Researcher: The binding site on this target has just one aromatic residue, a phenylalanine in a helix, so I want to start there. The target is the DNA replication factor Cdt1 from Gigasporaceae, perhaps one domain of it. Cdt1 helps load the MCM helicase onto DNA before replication. The binder is a minibinder of 72 residues, and its starting design is the first baseline.
Target sequence: MLCIKHSINLCFKVRAKGQKTIEEAFQEMANASAKKRQRTMLNRLLDMTDSISFMYMSSNKNVMYLGEVIATLKESLNIPISQNEIVEHLEHLSKIAPDWCTISYSLDQKKLMKINHSFPVKNVLALIEIELVRTAPKSAGQSQPPQ
Starting binder sequence: MESREEIREEIEELKIIYHALIRIYRRLQEIEEKLGEEEEEEGEEIEEIEEKLKRIGRFILRRIKKLKQKLA

Predicted complex (target, then binder):
């Protein structure tokens, strides 16, 4: 019988009800890991944005094959990053800053990356910083009680 | 004759220089954006430096590519 916990046992039921299930704990760990991976990507994108901007400006291009961009970044970045990670990061960048960077298909079914030089790079960096704030752990900012 | 380790060291040094160039180029663009019409000569000097940085950047990338081919 679910003894309705309005009585003397309410204190114990409140503690038991606040206890996480094993499944909820696994979900929270998965969510935290995903947010950590996203923060890692966003921090990399801050550096990659400047490299991409310089790459396009120094070649006098506004469009390049995505494969060319990936190869140049792979050759020049100071961080250990796989080719697949670079692809994932560039695709995410195009979603964060669609007014600066777009990825599309060419007629030969290869991906192209276009840069809009009229959109300020500082605004791209600001958009990335906004996403960093959104992925920051809220418990870290809210876990400190007022002193 | 350069060893493979010496080649890897040169690649890492070139990457450091390349990223320093990117930072300098970025700073020059920010300065150029703040210049007014009465500062036209300074703007032209900055643009000349930017063109040199772009040429050096292209050279560095070509050199890194050639060095990586030696490691293959």
What does the binder place around that phenylalanine?

Modeller: The target residue is Phe54, and three side chains from the binder's helix 1 pack against it: Tyr18, Ile22 and Tyr25. On the same helix, Arg26 forms a salt bridge with the target's Asp50, while Lys15 and His19 reach the target's Ser76 and Leu77. The binder's helix 2 adds Lys54 and Arg58 at the target's Ser58, Leu61 at Thr72 and Lys68 at Glu75. The structures are all modelled, and wherever we speak of an effect on binding, we mean a computed prediction, not a measurement.

Researcher: Take helix 1 first. What does the candidate with R26T do?

Modeller: The modelled interface deteriorates sharply, so the baseline stays as it is. In the baseline, Arg26 pairs with the target's Asp50 and also packs against Val121. With Thr26 the model no longer settles on a reliable placement, so there are no new contacts to read. Threonine is short and uncharged, so it cannot replace the salt bridge, which is probably a large part of the loss.

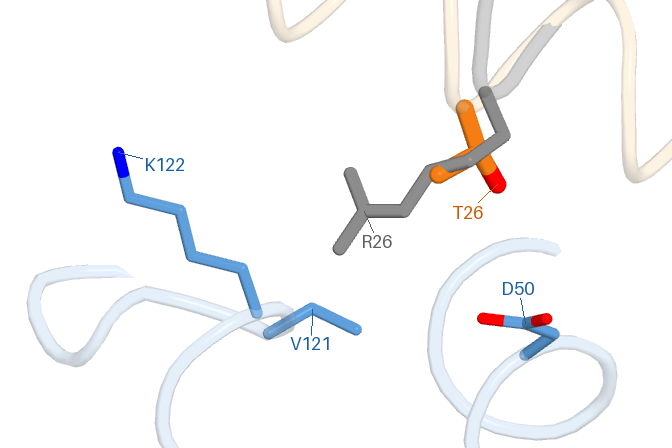
R26T beside the target's Asp50, Val121 and Lys122, with the old side chain in gray, the new one in orange and the target's residues in blue. Throughout, dashed lines are the polar contacts of just the one model drawn; the discussion ignores those that don't recur across predictions.

Researcher: The next candidate has two substitutions in helix 1, H19T and Y25L.

Modeller: Together they are predicted to destabilize the complex strongly, and neither is kept. His19 hydrogen-bonds to the backbone of the target's Ser76 and packs on Leu77, while Tyr25 packs on Phe54 and Met57. Neither replacement has a dependable position in the model. Y25L removes an aromatic ring from beside Phe54, which may matter, but this pair cannot tell us which substitution does the damage.

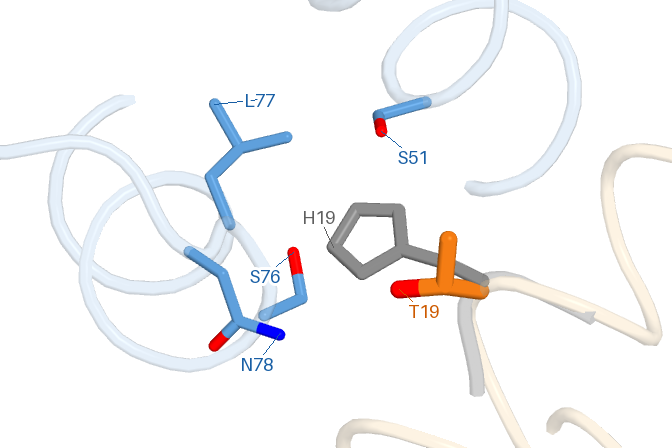
H19T near the target's Ser51, Ser76, Leu77 and Asn78.

Researcher: Now helix 2, with K54R and K68L in one candidate.

Modeller: Predicted affinity is about the same, and the baseline is retained. Arg54 keeps Lys54's contact with the target's Ser58 and adds one with Met57. Leu68 still packs on Glu75, as Lys68 did, though without a positive charge. The contacts survive both substitutions, which fits the flat result, although two small opposing effects could also cancel out.

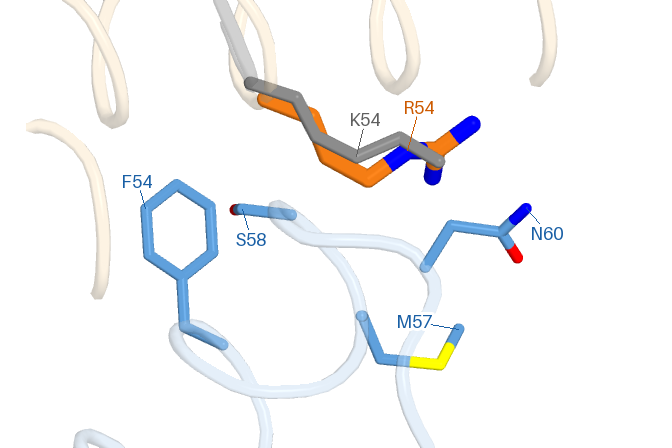
K54R near the target's Phe54, Met57, Ser58 and Asn60.

Researcher: Back on helix 1, how does a candidate with I16S and R26I fare?

Modeller: Its predicted affinity drops steeply, so the baseline is unchanged. Ile16 has only a marginal contact with the target's Asn78, and Ser16 keeps it. Ile26 still packs on Asp50 but loses both the salt bridge and the contact with Val121. An uncharged side chain beside an aspartate is a likely weakness here, in line with R26T, though I16S may contribute.

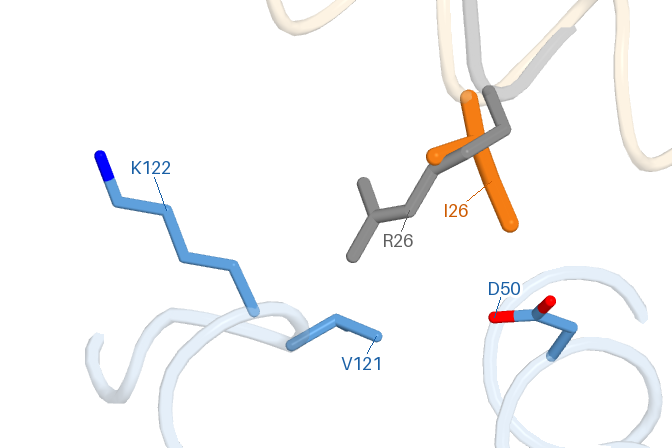
R26I beside the target's Asp50, Val121 and Lys122.

Researcher: And L53S with R58F, both in helix 2?

Modeller: The complex is predicted to be less stable, by a plain margin rather than a drastic one, and the baseline holds. Arg58 makes a hydrogen bond to the backbone of the target's Ser58. Phe58 cannot make that bond with its side chain, and packs on Ser58 and Ser59 instead. Position 53 only grazes Phe54 before and after. Contacts shift elsewhere too: His19 loses Ser76 and Leu77, and Lys15 moves from Ser76 to Glu75, where Lys68 now forms a salt bridge. Losing the polar contact at Ser58 is a plausible cause, but the two substitutions are not separated.

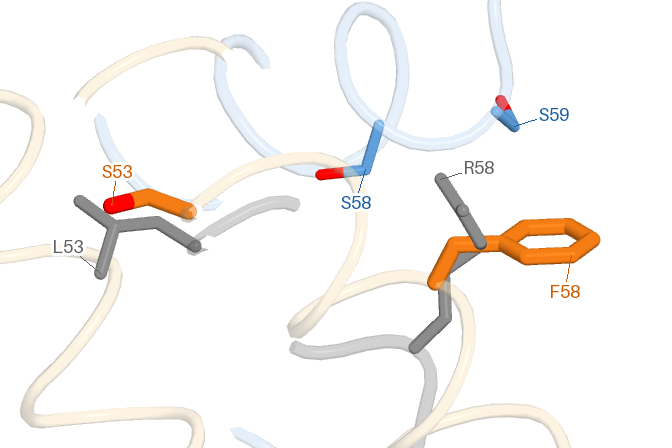
R58F and L53S, with the target's Ser58 and Ser59.

Researcher: What about K15M, alone on helix 1?

Modeller: The modelled interface is much worse, and Lys15 remains in the baseline. Lys15 packs on the target's Ser76, but with Met15 the model offers no trustworthy arrangement. Methionine is similar in length but has no charge and little polarity, so this spot may need a polar side chain. One substitution cannot say whether charge itself is required.

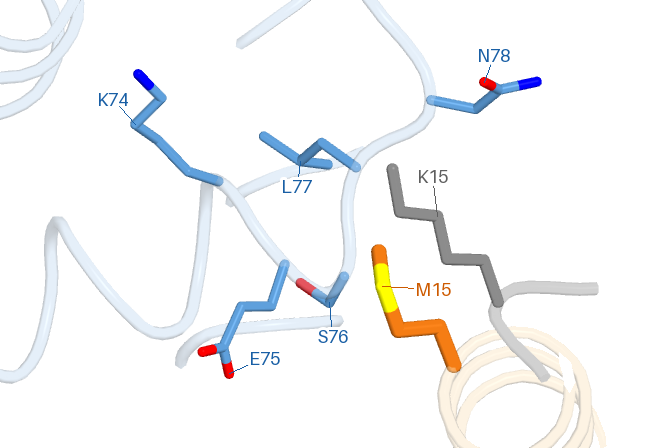
K15M near the target's Lys74, Glu75, Ser76, Leu77 and Asn78.

Researcher: Y25L comes up again, this time paired with G57Y in helix 2.

Modeller: This pair, too, is predicted to destabilize the complex severely, so the baseline carries on. Tyr25 packs on the target's Phe54 and Met57, whereas Gly57 has only a slight contact with Phe54. Neither new side chain is placed with confidence. Y25L has now appeared in two failing pairs, which puts it under suspicion, but the bulky tyrosine replacing glycine could be responsible here.

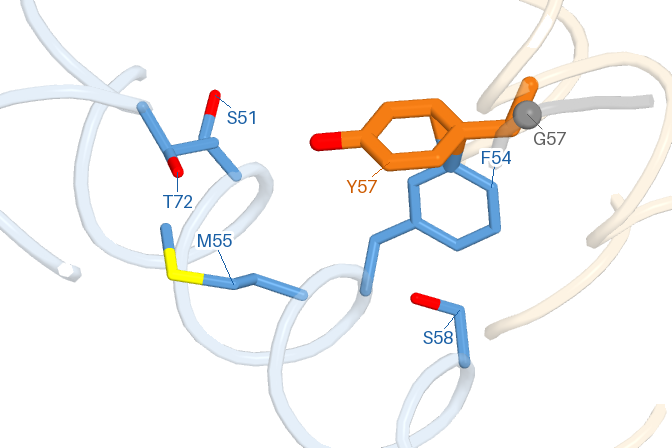
G57Y near the target's Ser51, Phe54, Met55, Ser58 and Thr72.

Researcher: Next, I22A on helix 1 together with K68L on helix 2.

Modeller: Predicted affinity increases greatly, and this candidate becomes the new baseline, carrying both Ala22 and Leu68. Ala22 keeps Ile22's contacts with the target's Asp50 and Phe54 but gives up Ser51. The binder's Arg23 now packs on Asp50 as well. A smaller residue may let the helix sit better against the target. K68L made little difference when paired with K54R, which points towards I22A, but neither is tested alone.

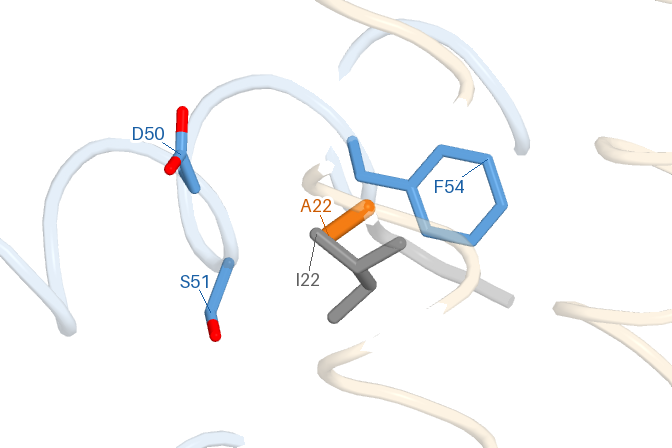
I22A beside the target's Asp50, Ser51 and Phe54.

Researcher: Against that baseline, try Y18A with L61F.

Modeller: The modelled interface deteriorates badly, and neither substitution is adopted. Tyr18 packs on the target's Phe54 and Ser76; Ala18 keeps only a faint touch on Phe54. Phe61, on helix 2, holds Leu61's contact with Thr72 and adds Phe54 and Met55. Even so, Arg23 loses Asp50 and Arg58 loses its packing on Ser58. The new aromatic ring does not make up for the lost one, though the pair leaves open which change hurts more.

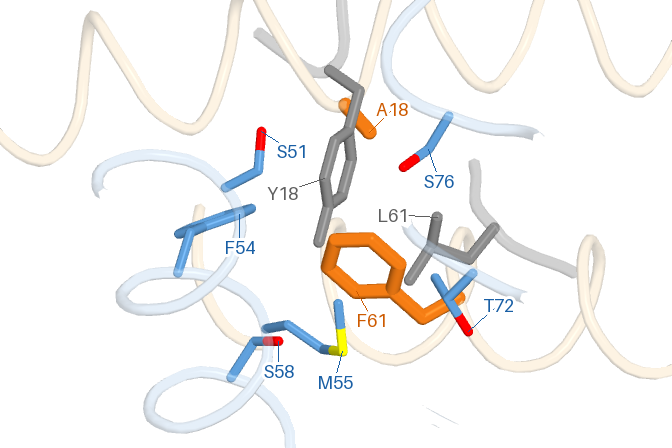
L61F and Y18A near the target's Ser51, Phe54, Met55, Ser58, Thr72 and Ser76.

Researcher: Then I16F and R26K, both on helix 1. The second keeps the positive charge.

Modeller: Even so, the complex is predicted to be far less stable, and the baseline is not replaced. In this baseline, Arg26 packs on the target's Asp50, Val121 and Leu125 and keeps its salt bridge with Asp50. Neither Phe16 nor Lys26 gets a confident placement. Lysine may be a poor stand-in for arginine, but the much larger side chain at position 16 could equally be the problem.

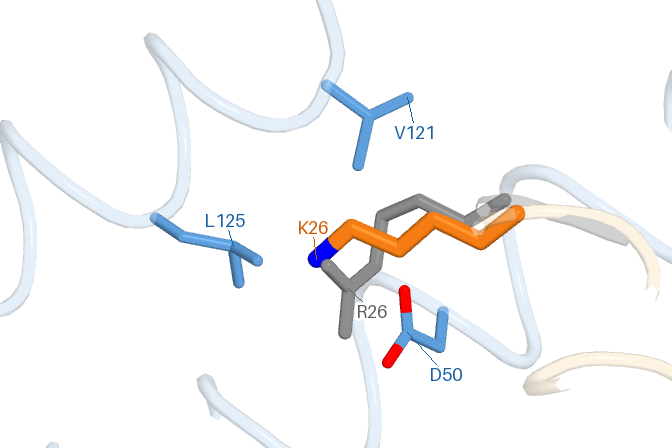
R26K laid onto the earlier design's pose, with the target's Asp50, Val121 and Leu125.

Researcher: What does E2M do, out in the loop at the start of the binder?

Modeller: Almost nothing: predicted affinity holds steady, and Glu2 stays in the baseline. Neither Glu2 nor Met2 has a lasting contact with the target, so a neutral result is what one would expect.

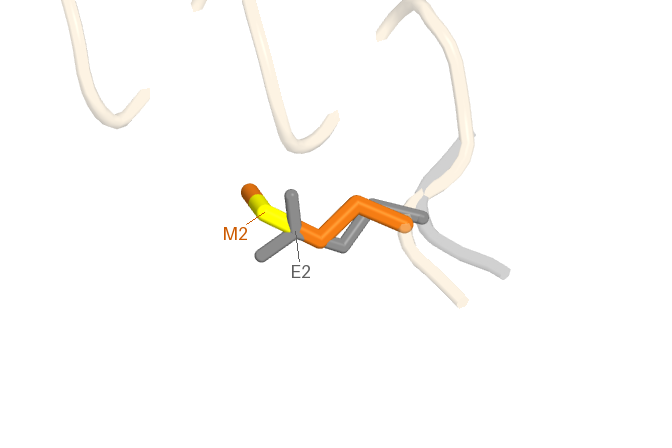
E2M in the binder's first loop, with no target residue close enough to be drawn.

Researcher: Position 15 again, now as K15Q.

Modeller: The modelled interface improves, by a plain margin, and Gln15 joins Ala22 and Leu68 in the new baseline. Lys15 packs on the target's Ser76, Leu77 and Asn78. Gln15 keeps all three contacts, and its side chain adds hydrogen bonds to the backbone of Glu75 and Leu77. Glutamine is polar but uncharged, so a positive charge does not seem essential here. Hydrogen bonding probably explains the gain, and its absence may be why methionine fails.

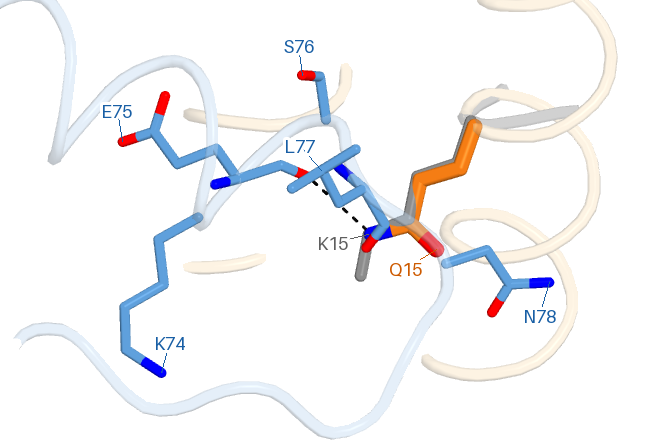
K15Q near the target's Lys74, Glu75, Ser76, Leu77 and Asn78.

Researcher: Now A22G on helix 1 with I64E on helix 2.

Modeller: Predicted affinity decreases drastically, so Ala22 and Ile64 both stay. Ala22 packs on the target's Asp50 and Phe54, and Ile64 on Glu75. The model finds no convincing position for either replacement. I64E sets a negative charge near the target's own glutamate, which is likely unfavorable, while glycine tends to loosen a helix. The pair does not show which matters more.

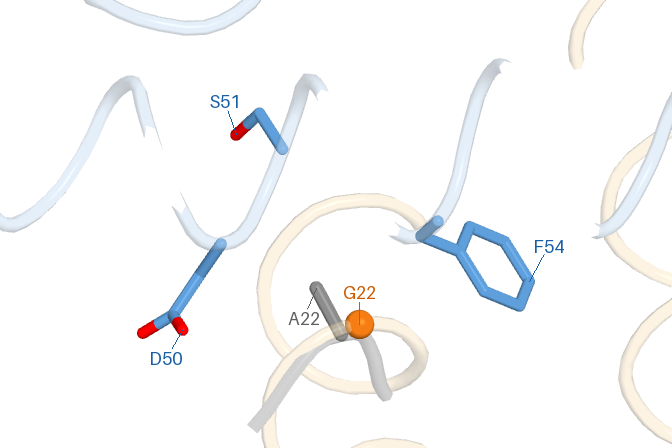
A22G beside the target's Asp50, Ser51 and Phe54.

Researcher: And K65R on helix 2?

Modeller: It is predicted to leave the complex about as stable as before, and the baseline keeps Lys65. Both side chains form a salt bridge with the target's Glu75. Arg65 also packs on Glu75 and hydrogen-bonds to Thr72, yet the extra contacts bring no clear gain. The shared positive charge is probably what counts.

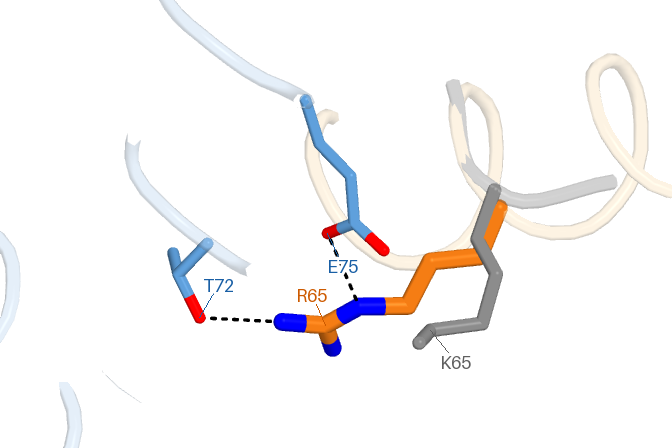
K65R beside the target's Thr72 and Glu75.

Researcher: Moving to the far part of helix 1, what about E30N?

Modeller: The modelled interface neither improves nor deteriorates noticeably, and Glu30 is retained. Glu30 packs on the target's Lys122, a contact that nearly vanishes with Asn30. The binder's Glu33 then forms a salt bridge with the same lysine, which may compensate for the lost negative charge.

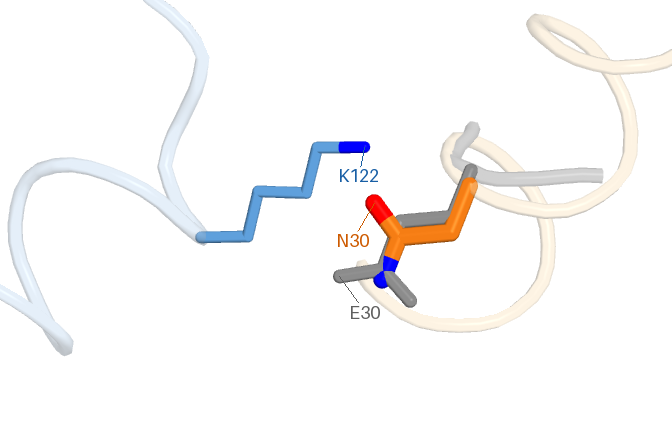
E30N beside the target's Lys122.

Researcher: E12A, near the start of helix 1?

Modeller: Predicted affinity is essentially unchanged, and so is the baseline. Glu12 only skims the target's Asn78, and Ala12 does the same. With so little contact at stake, a neutral outcome is unsurprising.

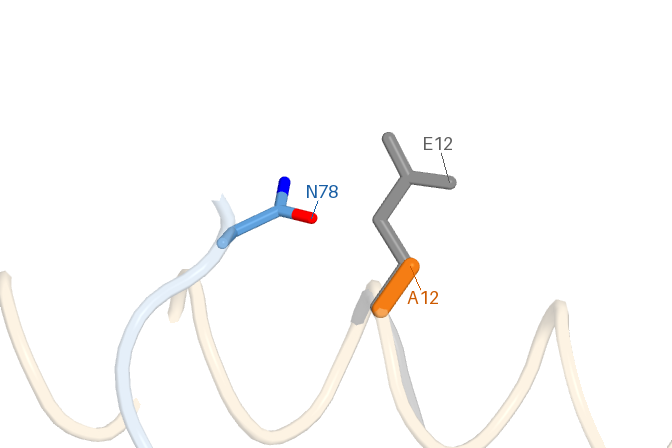
E12A near the target's Asn78.

Researcher: His19 was earlier changed alongside Tyr25. What does H19L do alone?

Modeller: It makes little difference to the predicted stability of the complex, and the baseline keeps His19. In this baseline His19 packs on the target's Asp47, and so does Leu19. The position apparently does not depend on histidine's polarity. That adds to the suspicion around Y25L in the first pair, although threonine at position 19 is never tested alone.

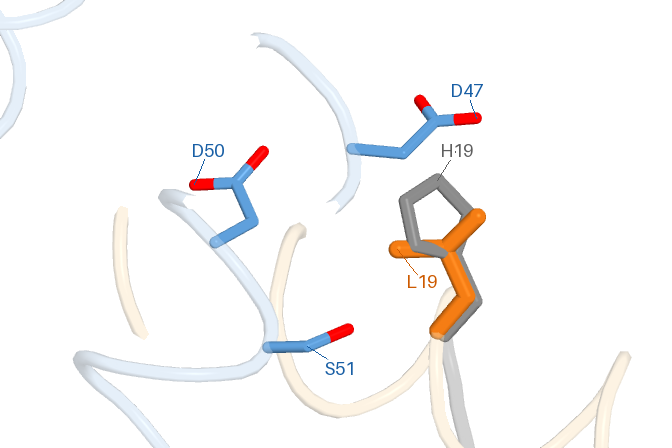
H19L near the target's Asp47, Asp50 and Ser51.

Researcher: What happens with A22Y, a large aromatic residue close to Phe54?

Modeller: The complex is predicted to be strongly destabilized, and Ala22 stays. Ala22 packs on Asp50 and Phe54, while Tyr22 has no reliable pose. This substitution stands alone, so the loss belongs to it. The likeliest reason is size: tyrosine is far bulkier than alanine.

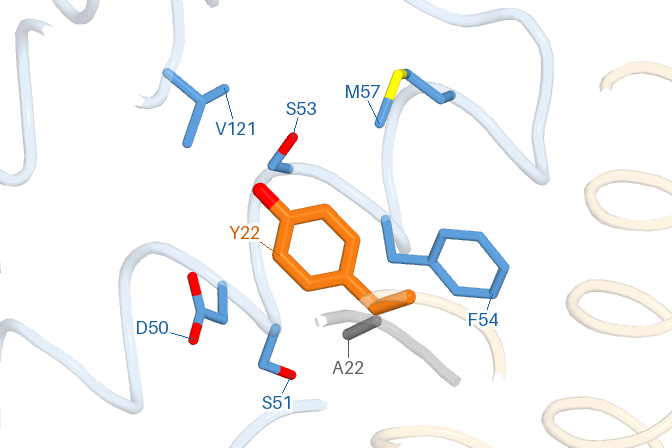
A22Y near the target's Asp50, Ser51, Ser53, Phe54, Met57 and Val121.

Researcher: And A22E together with R23Q?

Modeller: The modelled interface suffers a severe loss, and the baseline stands. Ala22 and Arg23 both pack on the target's Asp50, and neither replacement is placed dependably. The pair adds a negative charge and removes a positive one close to an aspartate, which probably works against binding. How much each contributes is unresolved.

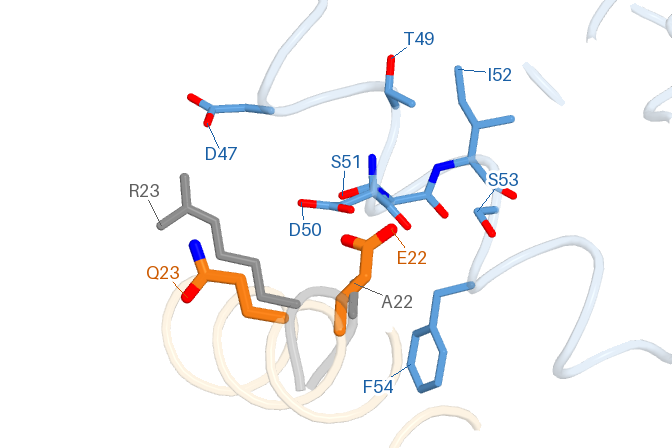
A22E and R23Q laid onto the earlier design's pose, with the target's Asp47, Thr49, Asp50, Ser51, Ile52, Ser53 and Phe54.

Researcher: Which design is the overall best, then?

Modeller: It is the K15Q candidate, which differs from the start by K15Q, I22A and K68L. Its predicted affinity is far higher than the starting design's, and its interface is modelled with confidence.
Final binder sequence: MESREEIREEIEELQIIYHALARIYRRLQEIEEKLGEEEEEEGEEIEEIEEKLKRIGRFILRRIKKLLQKLA

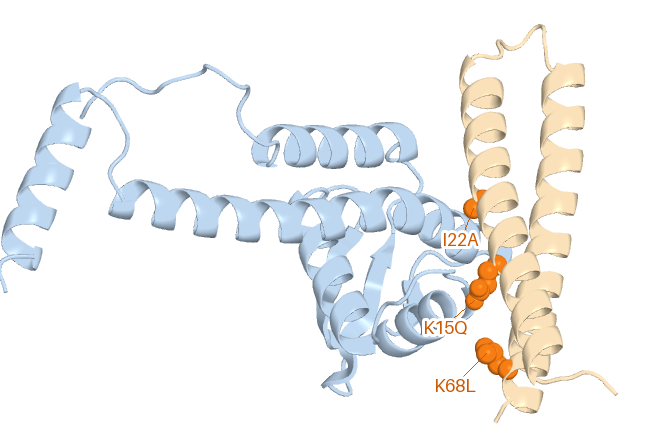
The whole final complex, with the target in pale blue, the binder in pale orange and the side chains that differ from the start as orange spheres.

Researcher: So what does this target want from a binder?

Modeller: The predictions favor a helix 1 that carries most of the interface. At position 26 they favor arginine, facing the target's Asp50 and Val121. Threonine fails there alone; isoleucine and lysine fail only in pairs with changes at position 16, so the case against lysine is weaker. Position 22 calls for something small beside Asp50 and Phe54. Alanine suits it, tyrosine is clearly too much, and glycine and glutamate fail in pairs.

At position 15, the predictions favor a polar side chain that can hydrogen-bond to the backbone of Glu75 and Leu77. Glutamine does better than lysine, and methionine is one to avoid. Tyrosines at 18 and 25 look worth keeping against Phe54, although their replacements were never tested alone.

On helix 2, a positive charge at 65 suits the target's Glu75, and lysine and arginine serve equally well. Arginine at 58 is the safer choice beside Ser58, with the same caveat about paired changes. Positions 2, 12, 19 and 30 tolerate the single substitutions tried, so they offer room for other needs. The main things to avoid are bulk at position 22, loss of arginine at 26 and, more tentatively, added negative charge near Asp50 or Glu75.